The binder covered a broad cleft in guanylate kinase, where an aromatic patch of strands and loops lay beside a cluster of charged side chains and faced helices rich in lysine and arginine. It was a minibinder of 78 residues folded into three helices. All structures here were modeled, and every effect on binding was predicted from them rather than measured.

Target sequence: MNKGKLFILSGQSGVGKNTIAKQMLENLDLVKIITCTTRDPRPDEIDGKDYFFLTEEDFADKIGNNYFLEYAKVHNWHYGTPKEQAENLLNDGKNILMVIDVQGGVQIKEKMPEARLIFVKYTDGKLEDQIRNRMKNDSSRKELTEEEILKRIESAKKEASYIQDYDYAVTNPDGQPEKAIEEIGGIISKEINEN

Starting binder: MSILDKPYKDLTSDEIDEVFLIAVEEAKKKYPEEFDSGIGDRMLIADFVELFEIFGSEKSFNEVGDEIIDNLYEDYAQ

Co-folded model of the target and the binder:
């Protein structure tokens, strides 16, 4: 009855989703989950704290045992979310925040329809202008070609095609995270209090 | 020739992984509090590869690395 909820935060590139996530973790009773990866730990990373660092063989064995709530290959490395850890936290009444890509979010929603997916986006009709403005904003940067700018725009549009699979869409216009933080905090607070 | 002197198009996938790990360590030196967390780390890899493909199609990390790092910072911190 008082089971916690899993919140997924995804968003377009440059929308400030990490800043928003840090504020959610500071301001609300949310926990992080420790995920698995097959990349080697960086010098400052600790196994069992930052990630569970697995071999590719161990990861493959865990896939075969249906260990993951979701998993993906990102470039050359695998990442995966332990299903049992997520379920244990939720059953203990903890609310989880994850920041992951839209493909991971859709996988989680498919296996756990009660998960709440929040997409952070730029204002409609301003995506191209905001990308162009970011590319020109620093006078120390080299000038990009039109082709390079259009590739960024295409990537951001592809990400936005997933909004229909999300439970909420929140606009964060041009790096003004205070409004998005307040709105997302309200969504999460409401969902936590609902039964 | 160092992997840091090769353009994106001339690097293998494994060499791009090595450049990514170096880039994260340089980003941590420049922006020490923004790249410490595991939050969004797998998106950081994906965004790095995309940015390096865009900025470094004909240029090496030594030539465009600062631009890539600053875009990662803006994309992740703001």
């Amino acid at each position: 009855m008082n089971k916690g909820k899993l919140f997924i935060l995804s968003g377009q590139s440059g929308v400030g989703k990490n800043t928003i996530a840090k504020q959610m973790l500071e301001n609300l009773d949310l926990v992080k989950i420790i995920t698995c990866t097959t990349r080697d730990p960086r010098p400052d990373e600790i196994d069992g704290k930052d990630y569970f660092f697995l071999t590719e063989e161990d990861f493959a064995d865990k896939i075969g045992n249906n260990y993951f709530l979701e998993y993906a290959k990102v470039h050359n490395w695998h990442y995966g979310t332990p299903k049992e850890q997520a379920e244990n936290l939720l059953n203990d009444g903890k609310n989880i925040l994850m920041v992951i890509d839209v493909q991971g979010g859709v996988q989680i929603k498919e296996k756990m329809p009660e998960a709440r997916l929040i997409f952070v986006k730029y204002t409609d009709g301003k995506l191209e202008d905001q990308i162009r403005n970011r590319m020109k904003n620093d006078s120390s940067r080299k000038e990009l070609t039109e082709e390079e700018i259009l590739k960024r725009i295409e990537s951001a549009k592809k990400e936005a095609s997933y909004i229909q699979d999300y439970d909420y869409a929140v606009t964060n216009p041009d790096g003004q995270p205070e409004k998005a933080i307040e709105e997302i905090g309200g969504i999460i607070s409401k969902e936590i209090n609902e039964n | 020739m160092s992997i840091l002197d090769k353009p994106y198009k001339d690097l293998t996938s494994d060499e791009i992984d090595e450049v990514f790990l170096i880039a994260v360590e340089e980003a941590k030196k420049k922006y020490p509090e923004e790249f410490d967390s595991g939050i969004g780390d797998r998106m950081l890899i994906a965004d790095f590869v995309e940015l390096f493909e865009i900025f470094g199609s004909e240029k090496s990390f030594n030539e465009v690395g600062d631009e890539i790092i600053d875009n990662l910072y803006e994309d992740y911190a703001q």

Each round introduced mutations into the template, meaning the best binder so far, which at first was the starting design.

In round 1, when D17T, R42I and A46Y were applied, predicted binding weakened sharply. Binder D17 had hydrogen-bonded to target H75 and N76, binder R42 had formed salt bridges with target E70 and D101, and binder A46 had grazed target V74. The variant could not be placed reliably. Lost charge pairing, altered hydrogen bonding or crowding by tyrosine could each have contributed.

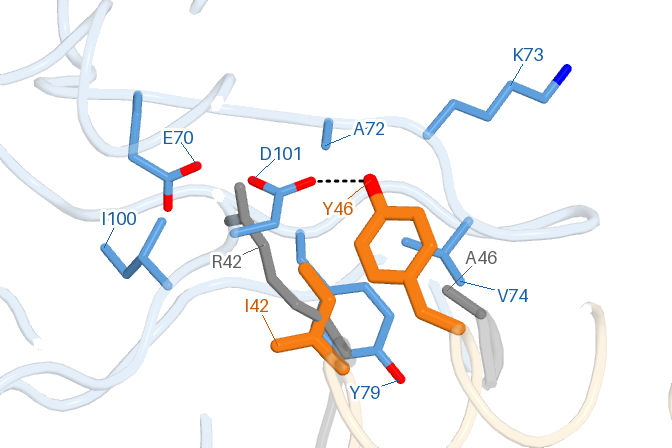
R42I and A46Y near target E70, V74, Y79 and D101, with old side chains gray, new ones orange and target residues blue. Throughout, dashed lines are the polar contacts of just the one model drawn; some don't hold up in repeat predictions, and the text doesn't count them.

In round 2, relative to the template, L21K, I45H and E74K left the modeled association about the same and were not kept. Lysine 21 still lay against target W77. Histidine 45 retained the isoleucine's contacts with target V74, W77 and Y79 and added a hydrogen bond to Y79. Binder position 74 lost its salt bridge to target R141, so either these changes mattered little or they offset one another.

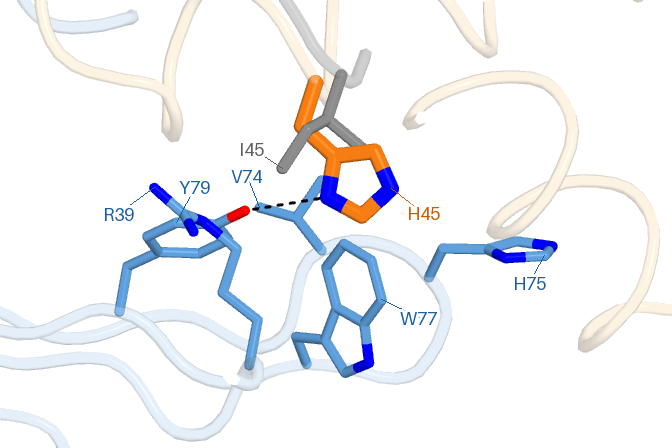
I45H beside target V74, W77 and Y79.

In round 3, D17L and D75P yielded a binder expected to grip far less firmly than the template, with no dependable bound structure. Leucine could not supply the side-chain hydrogen bonds of binder D17. Proline, replacing an aspartate that rested on target G14, may also have distorted the binder's third helix.

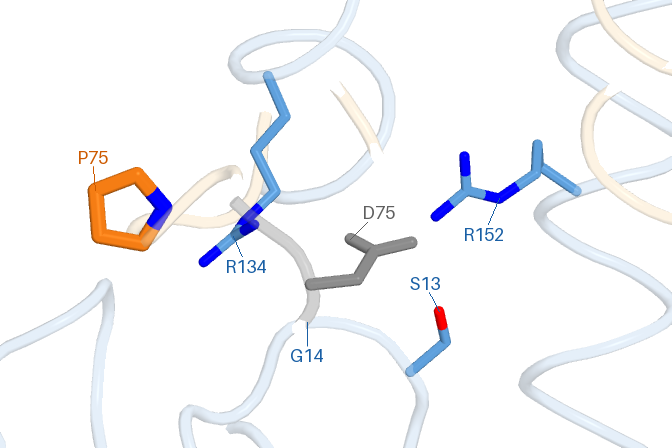
D75P laid onto the template's pose, near target G14, R134 and R152.

In round 4, owing to D17M and E67Q, the complex was predicted to weaken. Methionine 17 lay against target R39 and W77 but made no hydrogen bonds to H75 or N76, and the backbone of binder S13 lost its bonds to the same pair. Glutamine 67 drew closer to target R141. Added packing apparently did not repay the loss of polar contacts.

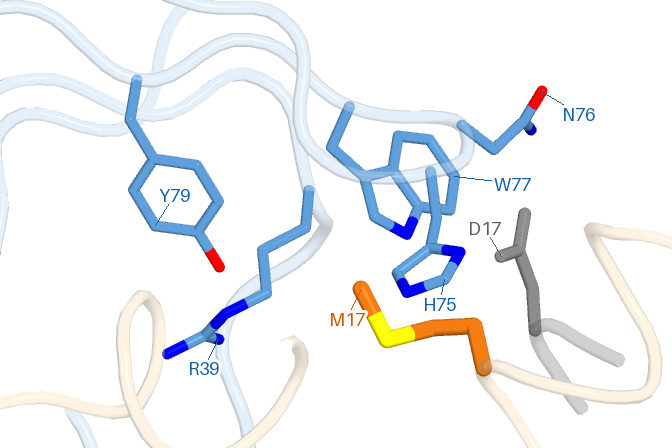
D17M among target R39, H75, N76 and W77.

In round 5, following D47L and Y76I, the target was expected to be bound less well than by the template. Leucine 47 removed a negative charge near target E159, while isoleucine 76 stayed against target N18 and gained a backbone hydrogen bond to T19. These changes looked harmless locally. The cost may have lain elsewhere, since binder S13 lost its backbone bonds and binder K28 its salt bridge to target D44.

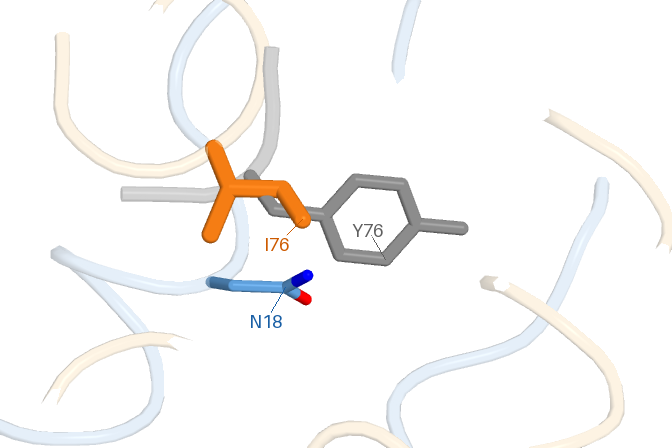
Y76I next to target N18.

In round 6, when L21I and I39Y were introduced, computed binding persisted essentially unchanged, and the template was retained. Isoleucine 21 let go of target W77. In the binder's loop, I39 had nestled against target L25 and V99, whereas tyrosine only brushed A21 and V99. New contacts from binder S37 to target E45 and D50 may have compensated.

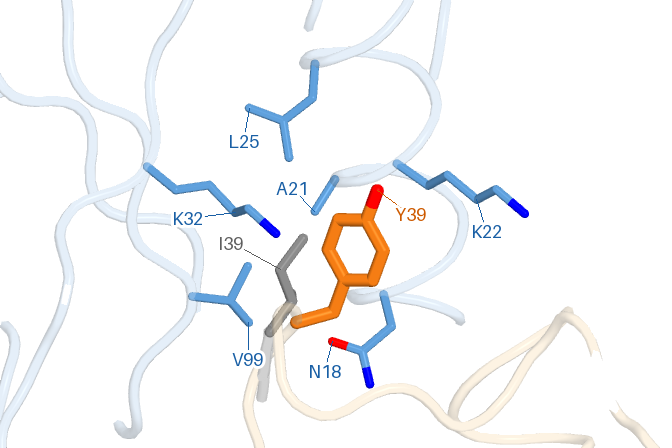
I39Y near target A21, L25 and V99.

In round 7, relative to the template, I16L and D17I greatly weakened the predicted association, leaving no trustworthy pose. Both positions, on the binder's first helix, had touched target H75. Exchanging isoleucine for leucine was chemically mild, so the loss of hydrogen bonding at position 17 seemed the likelier cause, although the pair was not separated.

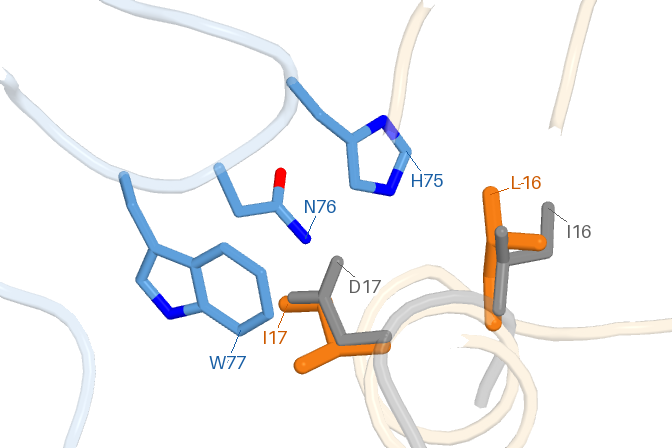
D17I and I16L laid onto the template's pose, beside target H75, N76 and W77.

In round 8, D17I and I45Y produced a binder predicted to hold the target much less firmly. No convincing complex emerged. Position 17 again lacked a polar group, and tyrosine may have been too large for the space that binder I45 had filled among target V74, W77 and Y79.

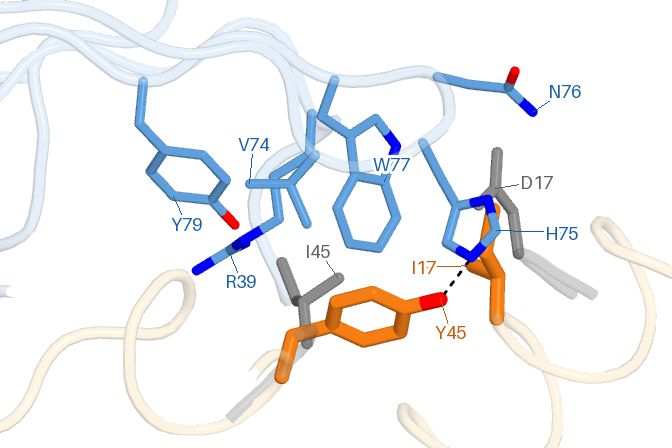
D17I and I45Y with target V74, H75, N76, W77 and Y79.

In round 9, with S37Y and R42F, the modeled complex weakened severely and its geometry became uncertain. Binder S37 had made no lasting contact, but binder R42 had lain along target Y79 while pairing with E70 and D101. Phenylalanine offered those carboxylates no countercharge. Together with round 1, this suggested that the acidic site favored a positive side chain.

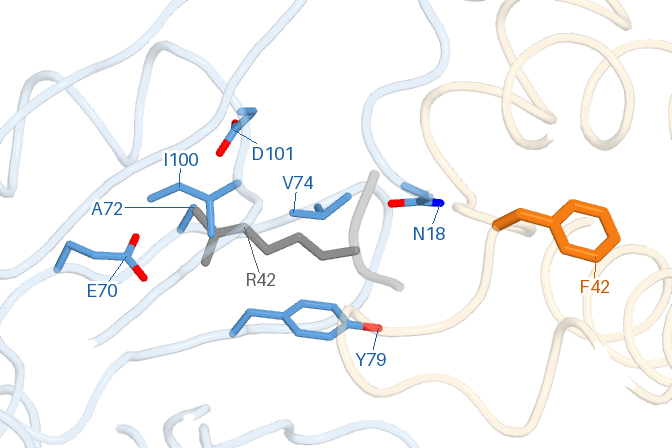
R42F laid onto the template's pose, near target E70, Y79 and D101.

In round 10, following L51P and K59I, predicted binding fell below that of the template. Binder L51 had leaned on target R152, a contact that proline lost, and position 59 had no stable partner before or after. The binder shifted, gaining salt bridges to target K22 and R42 but losing hydrogen bonds to target H75 and N76. Proline, lacking a backbone amide hydrogen, plausibly disturbed the second helix.

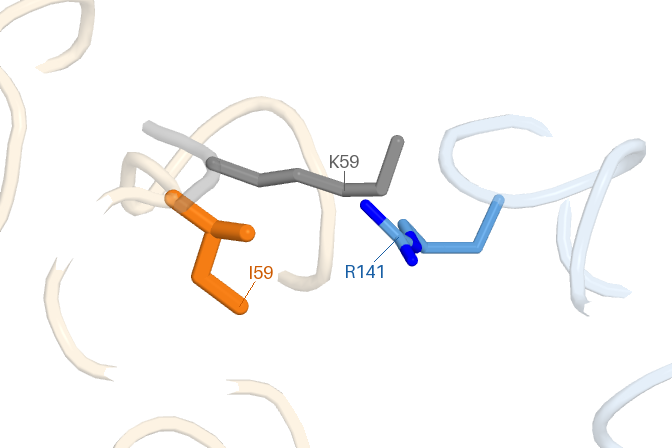
K59I near target R141, with the old binder laid onto the new pose.

In round 11, when F20I, G38V and N71V were applied, the hold on the target was predicted to strengthen. Where glycine had made no persistent contact, valine 38 rested against target K22 and formed a backbone hydrogen bond to K32. Nearby, binder E34 and I39 engaged target N18. Isoleucine 20 gave up target W77, valine 71 shed the asparagine's glancing contacts, and binder S13 and K28 lost the same bonds as in round 5, so those bonds were evidently dispensable here. A better seated loop was a reasonable explanation, though no mutation was tested alone. All three passed into the new template.

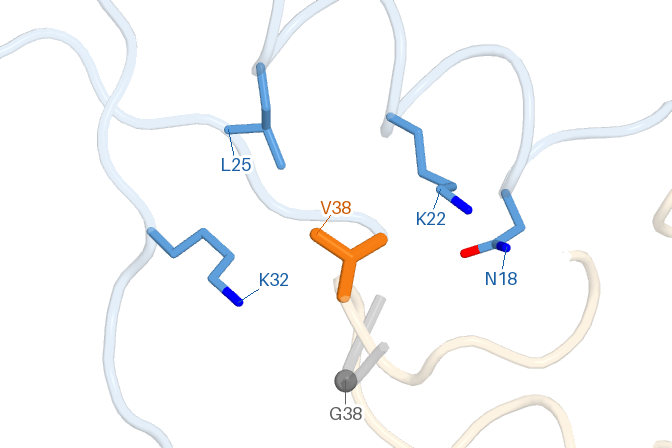
G38V near target N18, K22 and K32, with the old binder laid onto the new pose.

In round 12, relative to this template, F55Y and D75E scarcely altered the computed association and were set aside. Tyrosine 55 kept target L144 but lost E148. Glutamate 75 preserved a salt bridge to target R152 while giving up another to R134 and a backbone bond to G16. A new pairing of binder D47 with target R152 may have balanced these losses.

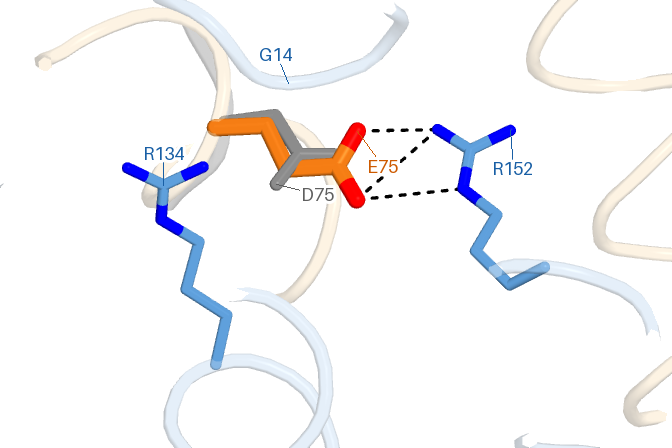
D75E beside target G14, R134 and R152.

In round 13, V38M and E67N yielded a binder expected to grip about as firmly as the template, which stayed in place. Methionine 38 lay against target L25 and K32 instead of K22 and kept the backbone bond to K32. Binder position 67 traded a faint contact with target R141 for packing against K142. The loop thus seemed to accept either hydrophobic side chain.

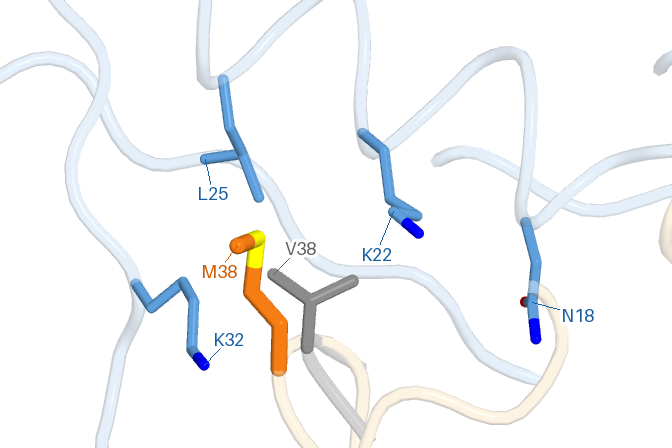
V38M among target K22, L25 and K32.

In round 14, owing to S13A, L21E and I45F, the predicted complex became far weaker. Alanine 13 lost the hydroxyl that had bonded to target N76, although backbone bonds to H75 and N76 formed. Glutamate 21 paired with target R42, and phenylalanine 45 touched target V74 as well as W77. These contacts alone hardly explained the decline. However, binder D41 lost hydrogen bonds to target Y51 and Y79, and binder V38 its bond to target K32, perhaps because the larger ring or new charge displaced them.

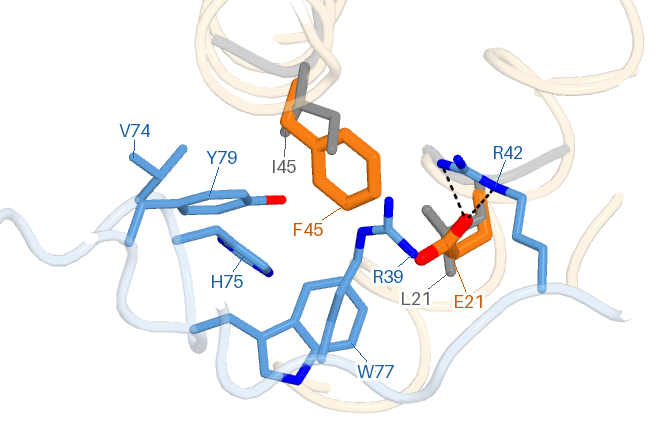
I45F and L21E with target R42, V74, W77 and Y79.

In round 15, following D17S and F55M, the target was predicted to be bound better than by the template, and both mutations were kept. Serine 17 preserved the hydrogen bonds to target H75 and N76 and the contact with W77, and added a backbone bond to H75. Binder S13 also regained its backbone bond to that histidine. Methionine 55 covered target L144 and E148 as phenylalanine had. Either mutation could have supplied the gain, but position 17 appeared to need compact hydrogen bonding more than charge.

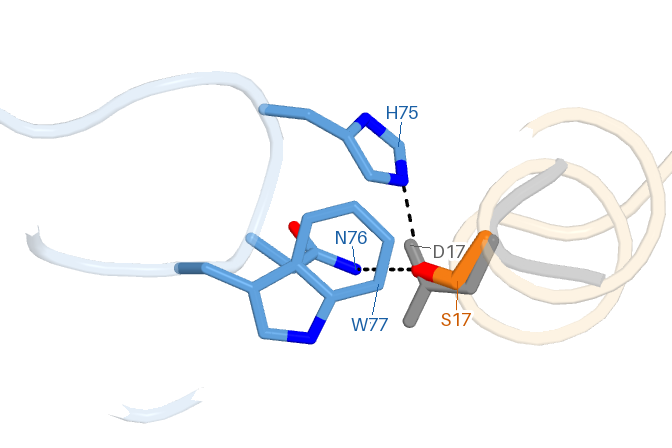
D17S beside target H75, N76 and W77.

The best design overall carried F20I, G38V, N71V, D17S and F55M, and its predicted binding was far better than that of the start.

Final binder: MSILDKPYKDLTSDEISEVILIAVEEAKKKYPEEFDSVIGDRMLIADFVELFEIMGSEKSFNEVGDEIIDVLYEDYAQ

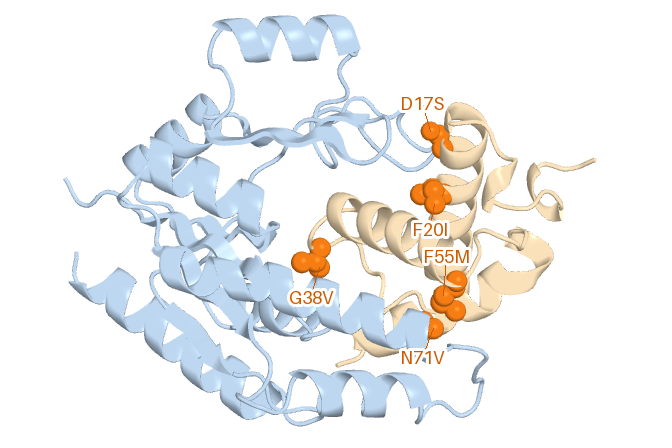
The final complex, with the target pale blue, the binder pale orange and side chains that differ from the start as orange spheres.

The predictions favored a small polar residue at binder position 17, facing target H75 and N76, with serine in the best design. Every variant with a hydrophobic residue there fared worse, as did one with threonine, though all carried other mutations. On the second helix, the favored designs kept D41 against target R39, R42, Y51 and Y79, an arginine at 42 against target E70 and D101, and a medium-sized residue at 45 beside target W77. Hydrophobic side chains suited binder loop positions 38 and 39 and helix positions 51 and 55. The changes to avoid, judging from mutations made in combination, were nonpolar residues at 17 or 42, phenylalanine or tyrosine at 45, and proline within the contacting helices.